Fitting an antibody Fv to an HPr domain-containing protein from Lachnospiraceae

The site on this Lachnospiraceae HPr domain-containing protein posed a problem of mixed chemistry. Its helices displayed leucine and phenylalanine side chains beside asparagines and serines, so a binder had to cover greasy surface while accommodating polar neighbours. All structures and binding effects here were computed rather than measured, and experiments might disagree.

The target sequence: METVKISIPDSEAVNDFVNKTSSFSFDLNLGRGSRIVDAKSFLGVLFLGIGNVCDLSAPKEYMHLVEEKLGEYVVKSASKAS

The starting Fv: VH: QVQLQESGPGLVKPSETLSLTCTVSGGSISGPFYSWGWIRQPPGKGLEWIGSIFPVGYAAYNPSLKSRVTISVDTSKNQFSLKMNSMTAADTAVYYCARQNYELDEDDEDEIIGSIDYWGQGTLVTVSS VL: QSALTQPPSVSGAPGQRVAISCTGSSADSRFGSNVHWYQQLPRTAPKLLIYGNTKRASGVPDRFSGSQSGTSASLVITGLQPEDEADYFCQSADTDNLISVFGTGTKVTVL

The two are predicted to dock like this:
């Protein structure tokens, strides 16, 4: 499993995000701190994901597909390494 | 305070499409943690959940009905609707619209409620030639 | 098919206690661990009685109580009254997939 940082701004974005994650045949998880939810779960993403940076986890061999499809939600850490 | 009222035809011919509308009053349809759904009850029988929709357009359906059901929402009219294709006599039922509460439980913040807290009065739909 | 199973009927005399079970399939753990109960009086829409296994909805008398263990839930009516004669349904939701199921329903008869 590999992770990428993502940010989801509002509930309309949650709908778009979950529709995209639901199109994948492999499992994805969304994490924040110690909380982990299924990234295909509309309510899980709604409750966990809005307003802050989360960790999106997927199998390493599929992470390139995740970053392509969900690229608009991917947080680039260019200016702050920590 | 929230009230739901079904409207639509009471008689549908076999093979045709049922179209029902639910009008919400006394509250807004737009909250993110409520879904708006349909439940049916054949005369003298139990309740069958058909499906529901969140205001942003995310819908879920009973797997046994999914191929012929569409639920949609119009937040500007404070309404949501049901379309069910290919009606048969077995679809004769009272159809209820309803609000489903997906807020977190006050006593257990990890537990989503999931109950149906408001029901319409129901409308009988008869499928007959 | 995996559903929430209830007895078809229960009965009691006024003042007695009746209990209604709502049992999920052991093969399907999505339902039966967070259960809600509805009362349907004759020729009316259902109304919420109990949610979250144990919590009474507003205006529901305390003679109605709920409990849950494993994949089975129970609604108990103590001090049975003639107006309690109704159909009772349990319901549970799979909150990951947003799918709900109702129990098979129980007719309560007051003797």
């Amino acid at each position: 499993m590999e992770t990428v940082k993502i940010s989801i701004p509002d509930s309309e974005a949650v709908n778009d995000f979950v529709n995209k994650t639901s199109s994948f045949s492999f499992d994805l998880n969304l994490g924040r701190g110690s909380r982990i939810v299924d990234a295909k779960s509309f309510l899980g993403v709604l409750f966990l994901g809005i307003g802050n940076v989360c960790d999106l986890s997927a199998p390493k061999e599929y992470m390139h597909l995740v970053e392509e499809k969900l690229g608009e939600y991917v947080v680039k850490s260019a200016s702050k390494a920590s | 305070q929230v009230q739901l009222q079904e409207s639509g035809p009471g008689l549908v011919k076999p093979s045709e499409t049922l179209s029902l509308t639910c009008t919400v009053s006394g509250g807004s349809i737009s909250g993110p943690f409520y879904s708006w759904g349909w439940i049916r009850q054949p005369p003298g029988k139990g309740l069958e959940w058909i499906g529901s929709i969140f205001p942003v357009g995310y819908a879920a359906y009973n797997p046994s009905l999914k191929s012929r059901v569409t639920i949609s929402v119009d937040t500007s009219k404070n309404q949501f609707s049901l379309k069910m294709n290919s009606m048969t006599a077995a679809d004769t039922a009272v159809y209820y619209c309803a609000r489903q509460n997906y807020e977190l439980d006050e006593d257990d913040e990890d537990e989503i409620i999931g109950s149906i807290d408001y029901w319409g009065q129901g409308t009988l739909v008869t499928v007959s030639s | 098919q995996s559903a929430l199973t209830q007895p078809p009927s229960v009965s009691g005399a006024p003042g007695q206690r009746v209990a209604i079970s709502c049992t999920g399939s052991s093969a399907d753990s999505r339902f039966g661990s967070n259960v809600h109960w509805y009362q349907q009086l004759p020729r009316t829409a259902p109304k919420l009685l109990i949610y979250g296994n144990t919590k009474r909805a507003s205006g529901v008398p305390d003679r109605f109580s709920g409990s849950q263990s494993g994949t089975s839930a129970s609604l108990v009516i103590t001090g049975l009254q003639p107006e309690d004669e109704a159909d009772y349904f349990c319901q549970s939701a799979d909150t990951d997939n947003l799918i709900s199921v109702f129990g098979t329903g129980t007719k309560v008869t007051v003797l």

Numbering runs sequentially along each chain. Binder residues are labelled heavy or light, and each mutant was compared with the reference, meaning the best design up to that point.

The first substitution was heavy Y58->R in CDR-H2, where tyrosine lay against target V18 and F42. The predicted affinity far exceeded that of the starting design, and this mutant became the reference. Arginine kept both contacts, leaned on target N15, and hydrogen-bonded to N15, its backbone and N19. Its long stem probably preserved the packing while its guanidinium group satisfied the polar edge of the site.

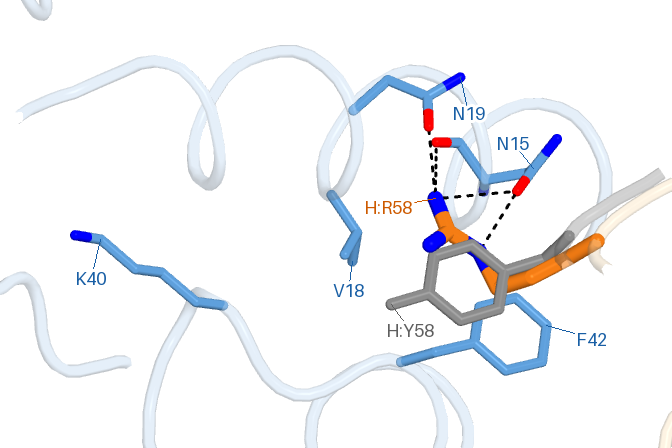
Heavy Y58->R, with the old side chain gray, the new one orange, and target N15, V18, N19 and F42 blue. Throughout, dashed lines are the polar contacts of just the one model drawn; the discussion ignores those that don't recur across predictions.

Heavy Y34->V changed a CDR-H1 residue with no lasting target contact. The result was likely a better binder, and it was carried forward as the reference. Valine made no steady contact either, but heavy Y102 now reached target F47 and light D96 hydrogen-bonded to target S41. The smaller side chain may have let the surrounding loops settle differently.

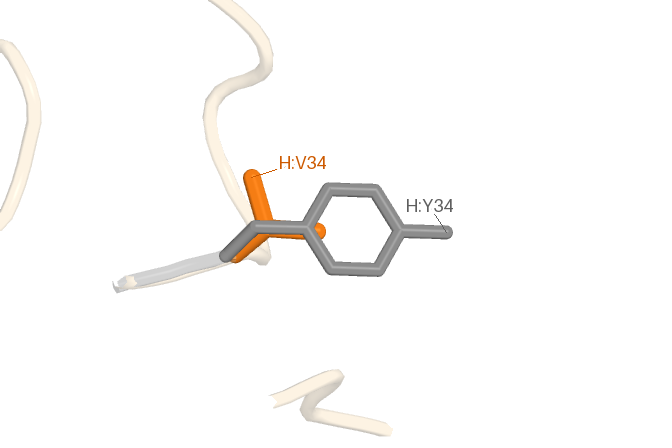
Heavy Y34->V, with no target residue near enough to draw.

Heavy F33->Y added a hydroxyl to a CDR-H1 ring resting on target L46 and F47. The change decreased predicted affinity. Tyrosine kept those contacts and heavy D110 gained a salt bridge to target R35, but heavy Y102 lost target F47. A hydroxyl was perhaps costly in such nonpolar surroundings.

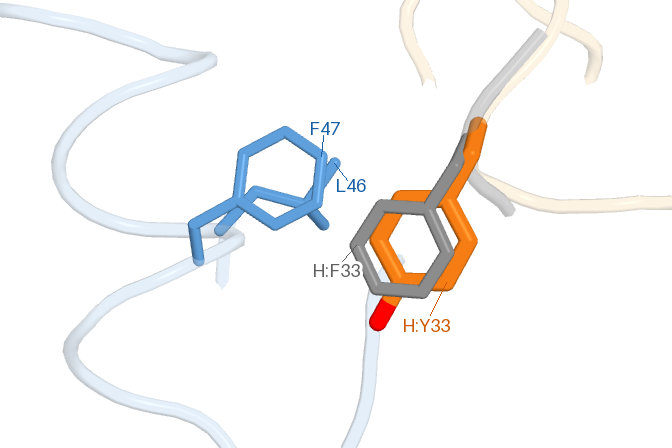
Heavy F33->Y beside target L46 and F47.

Heavy P32->A replaced a CDR-H1 proline that only grazed target S11 and L46. Afterwards, the complex showed essentially unchanged binding in the model. Alanine brushed the same residues, suggesting that the proline ring contributed little.

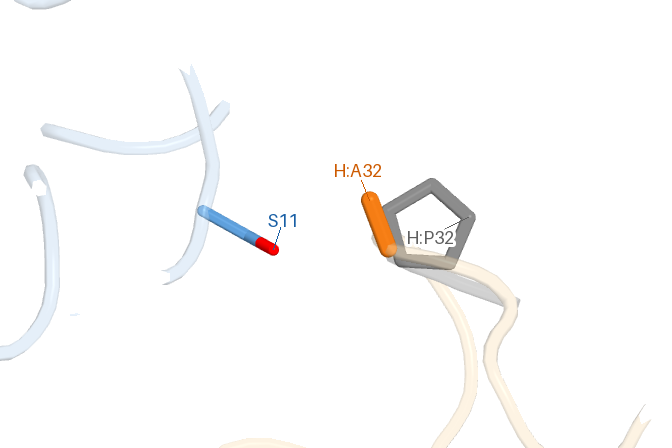
Heavy P32->A near target S11.

Light T95->P altered a CDR-L3 threonine that sat against target L43. Carrying it, the Fv was predicted to bind more weakly than the reference. Proline made only glancing contact with target S41 and L43, so lost packing or a constrained backbone could have been responsible.

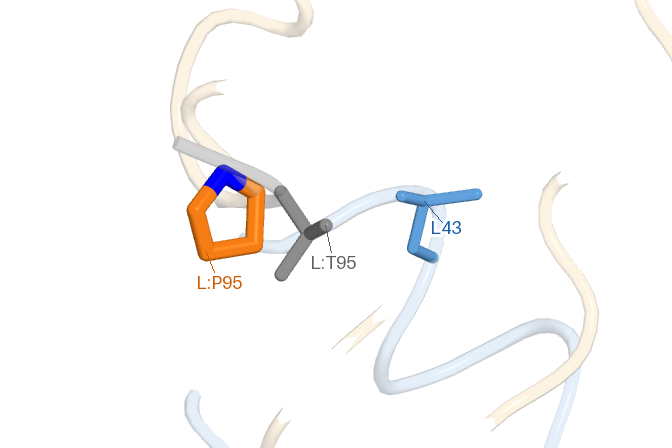
Light T95->P next to target L43.

Heavy I116->F enlarged a CDR-H3 residue that had no consistent contact with the target. Its computed affinity trailed that of the reference. Phenylalanine did not engage the target either, while light D96 lost its hydrogen bond to target S41 and light L98 came off target F42. The extra bulk may have shifted the light chain's loop.

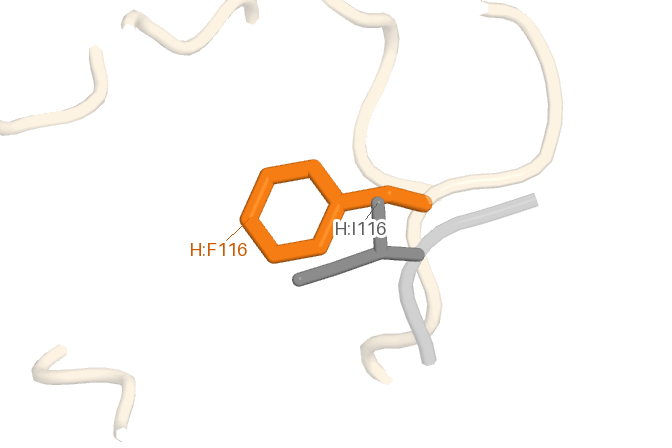
Heavy I116->F, with no target residue within drawing range.

Heavy Y102->M removed a CDR-H3 ring that spanned target L43 and F47. This gave a far poorer binder, by prediction. Methionine held only L43, and light T95, D96 and L98 lost their respective contacts with target L43, S41 and F42, although heavy D110 gained a salt bridge to target R35. The ring probably both covered the hydrophobic patch and helped seat the light chain.

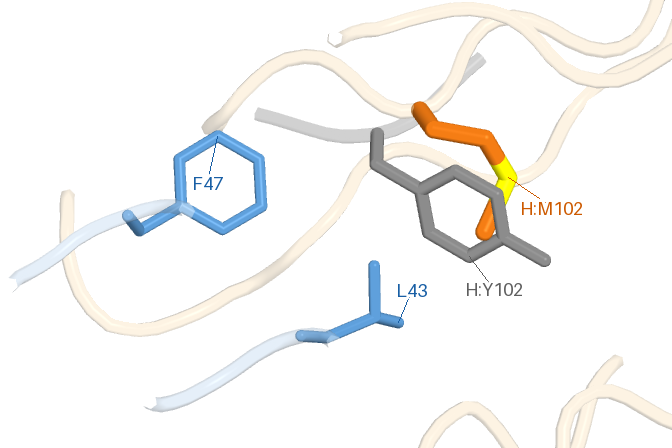
Heavy Y102->M with target L43 and F47.

Heavy E103->Q neutralized a CDR-H3 residue at the fringe of target F47. The change did not appreciably alter predicted affinity. Glutamine stayed just as marginal, and light L98 lost contact with target F42. Neither the charge nor that contact seemed essential.

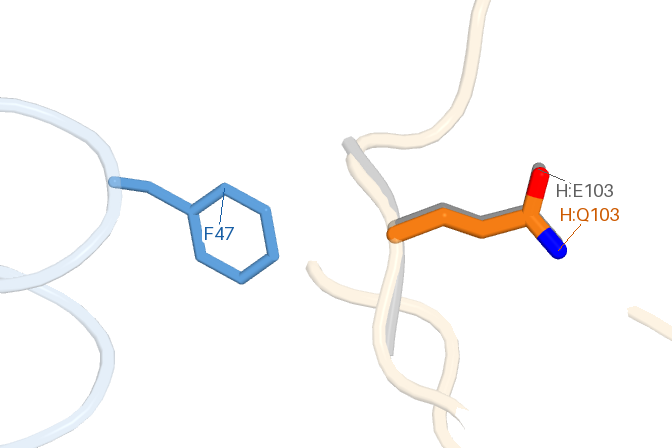
Heavy E103->Q near target F47.

Heavy P55->A affected a CDR-H2 proline without a stable target contact. Following the substitution, modelled binding stayed about the same. Alanine likewise made none, and the loop apparently did not need proline's rigidity.

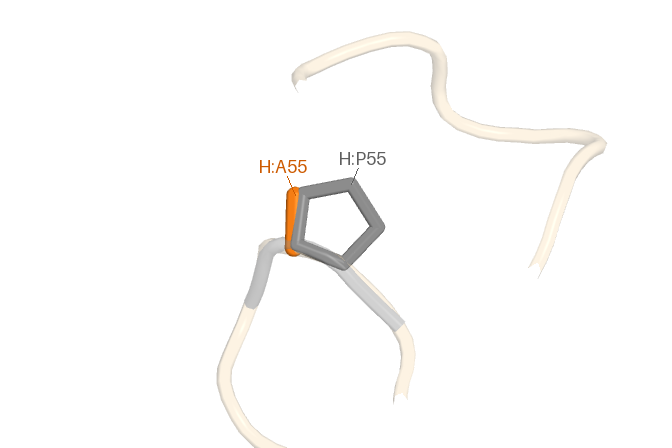
Heavy P55->A, with no target residue close enough to appear.

Heavy F54->N put a small amide in place of a CDR-H2 ring pressed against target F42 and L43. With it, the Fv was expected to be a far weaker binder. The complex could not be modelled with confidence, so no new contacts could be assigned. Loss of nonpolar packing was a plausible cause.

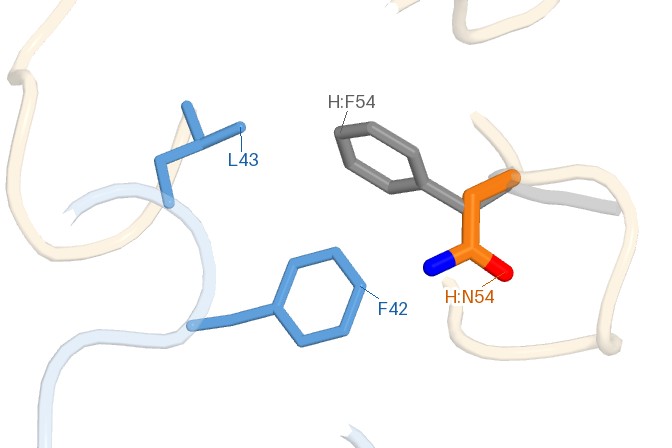
Heavy F54->N laid onto the earlier design's pose, with target F42 and L43.

Light D96->N removed the charge from the CDR-L3 residue that hydrogen-bonded to target S41. The predicted affinity roughly equalled that of the reference. Asparagine kept the bond, so a negative charge appeared unnecessary.

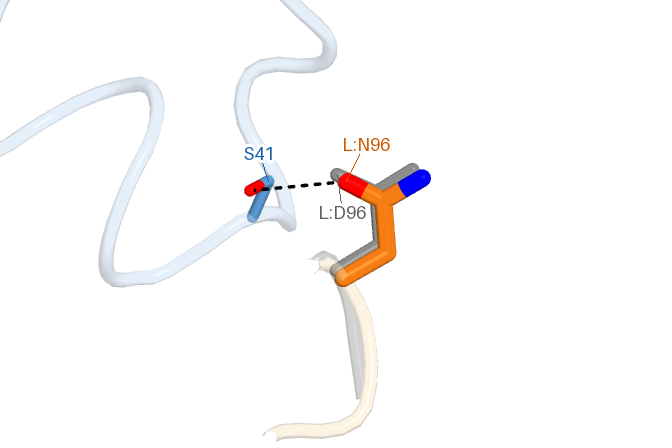
Light D96->N beside target S41.

Heavy L104->K introduced a positive charge where a CDR-H3 leucine met target F47. The prediction was a poorer binder. Lysine still touched F47 but lay close to target R35, and both the heavy Y102 contact with target F47 and the light D96 bond to target S41 disappeared. Repulsion between like charges probably contributed.

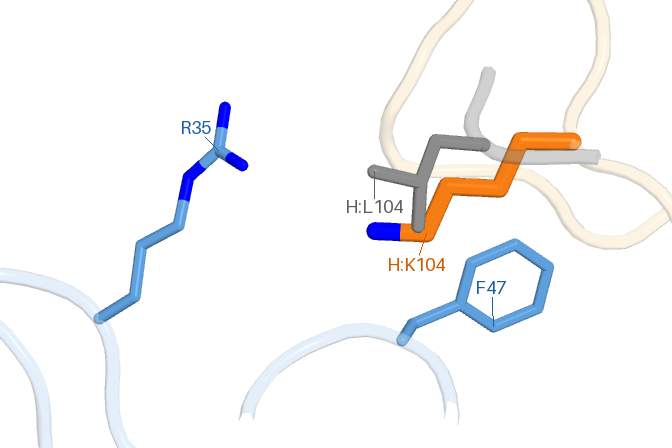
Heavy L104->K with target R35 and F47.

Heavy R58->F exchanged the arginine that hydrogen-bonded to target N15 and N19 and lay along N15, V18 and F42. The change greatly decreased computed affinity. Phenylalanine kept the packing but none of those bonds. Heavy V56 regained a backbone hydrogen bond to target N15, while heavy Y102 lost target F47. With both tyrosine and phenylalanine faring far worse here, arginine's polar bonds looked like its main advantage.

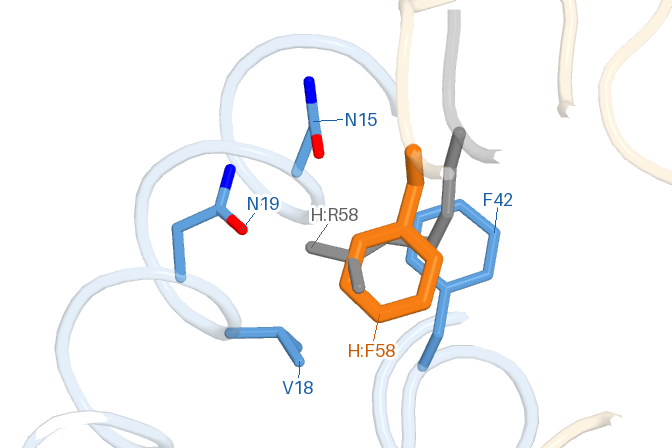
Heavy R58->F among target N15, V18, N19 and F42.

Light D96->L swapped the hydrogen-bonding partner of target S41 for a hydrocarbon side chain. The resulting complex showed about the same predicted binding as the reference. Leucine simply rested against S41, and light L98 lost target F42. Either the hydrogen bond was worth little or the new packing made up for it.

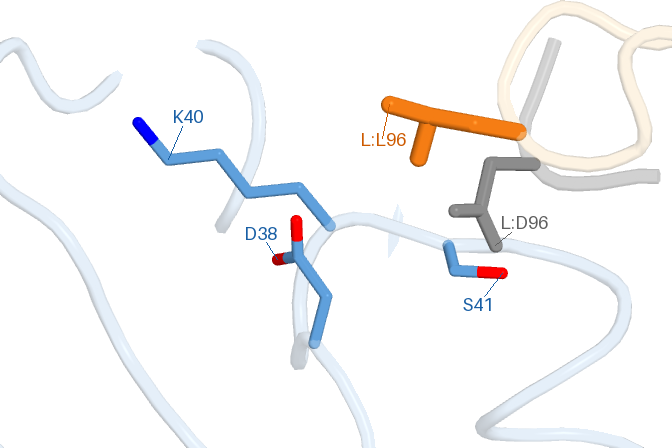
Light D96->L near target D38, K40 and S41.

Heavy L104->W placed a large ring at the leucine's contact with target F47. Carrying it, the Fv was a weaker binder in the model. Tryptophan touched target R35 as well as F47, but heavy R58 lost target V18 and light D96 lost its bond to target S41. Accommodating the bulk may have disturbed the fit elsewhere.

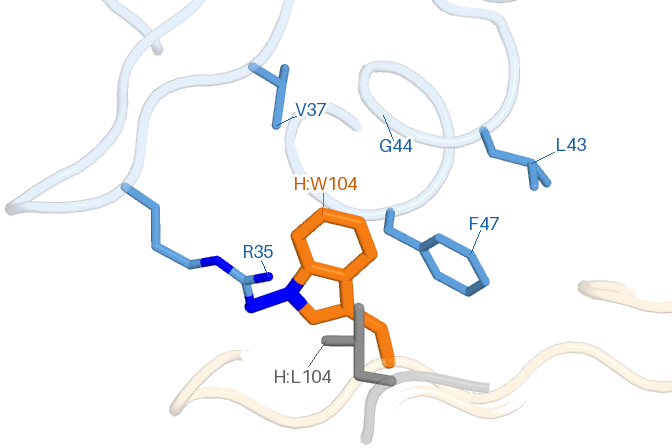
Heavy L104->W with target R35, V37, L43, G44 and F47.

Heavy L104->F put a smaller aromatic at the same contact with target F47. Its predicted affinity fell below that of the reference. Phenylalanine reached both target R35 and F47 with nothing lost elsewhere, so the contacts did not explain the drop.

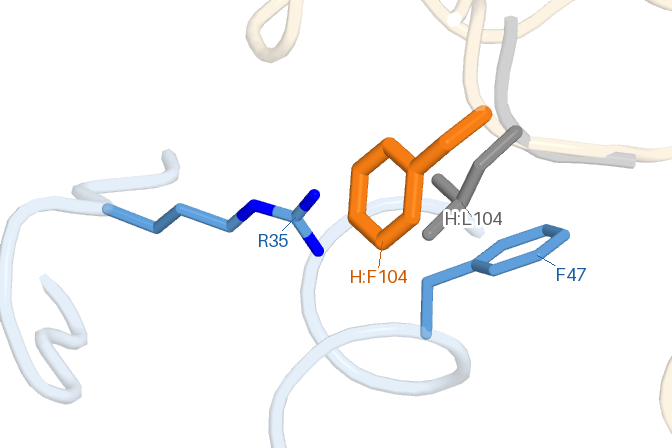
Heavy L104->F beside target R35 and F47.

Heavy F54->Y added a hydroxyl to the ring lying on target F42 and L43. This was predicted to be a far poorer binder, and no reliable binding geometry emerged. Since asparagine had also fared badly, the position probably needed a fully nonpolar side chain of the right shape, and aromaticity alone seemed insufficient.

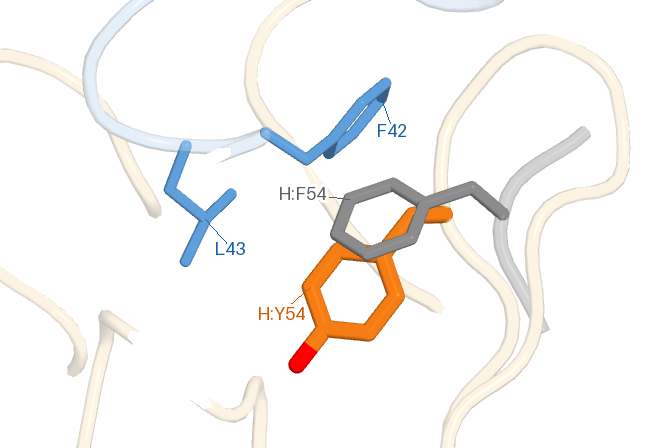
Heavy F54->Y laid onto the earlier design's pose, with target F42 and L43.

The best design overall carried heavy Y58->R and heavy Y34->V, the only substitutions kept, and was predicted to bind far better than the start, with a confidently modelled interface.

Its sequence: VH: QVQLQESGPGLVKPSETLSLTCTVSGGSISGPFVSWGWIRQPPGKGLEWIGSIFPVGRAAYNPSLKSRVTISVDTSKNQFSLKMNSMTAADTAVYYCARQNYELDEDDEDEIIGSIDYWGQGTLVTVSS VL: QSALTQPPSVSGAPGQRVAISCTGSSADSRFGSNVHWYQQLPRTAPKLLIYGNTKRASGVPDRFSGSQSGTSASLVITGLQPEDEADYFCQSADTDNLISVFGTGTKVTVL

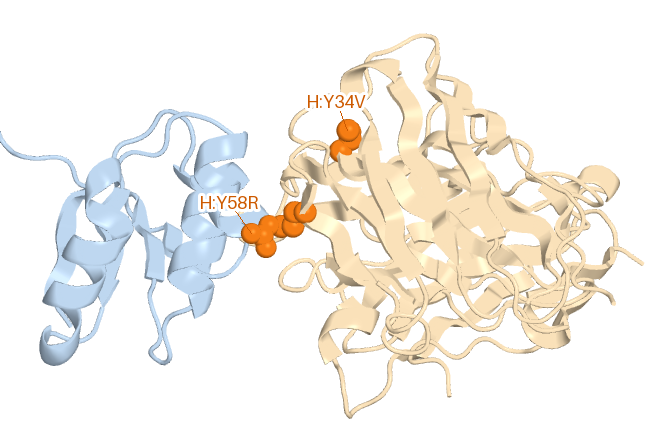
The whole final complex, with the target pale blue, the binder pale orange, and heavy V34 and R58 as orange spheres.

The predictions favored nonpolar cover over target F42, L43, L46 and F47. Phenylalanine was preferred at heavy 33 and 54, tyrosine at heavy 102, leucine at heavy 104 and threonine at light 95, with further packing from the untested heavy V56, heavy I112 and light L98. At the polar edge, they favored arginine at heavy 58, which could pack while bonding to target N15 and N19. Away from direct contact, valine did better than tyrosine at heavy 34. Heavy E109 paired with target R35 in the final model, as heavy D110 had at the start, but neither was tested.

Heavy 32, 55 and 103 and light 96 tolerated the substitutions tried. What the predictions argued against was adding polar groups at heavy 33 or 54, giving up the hydrogen bonds at heavy 58 or the ring at heavy 102, placing positive charge or an aromatic at heavy 104, enlarging heavy 116, and putting proline at light 95.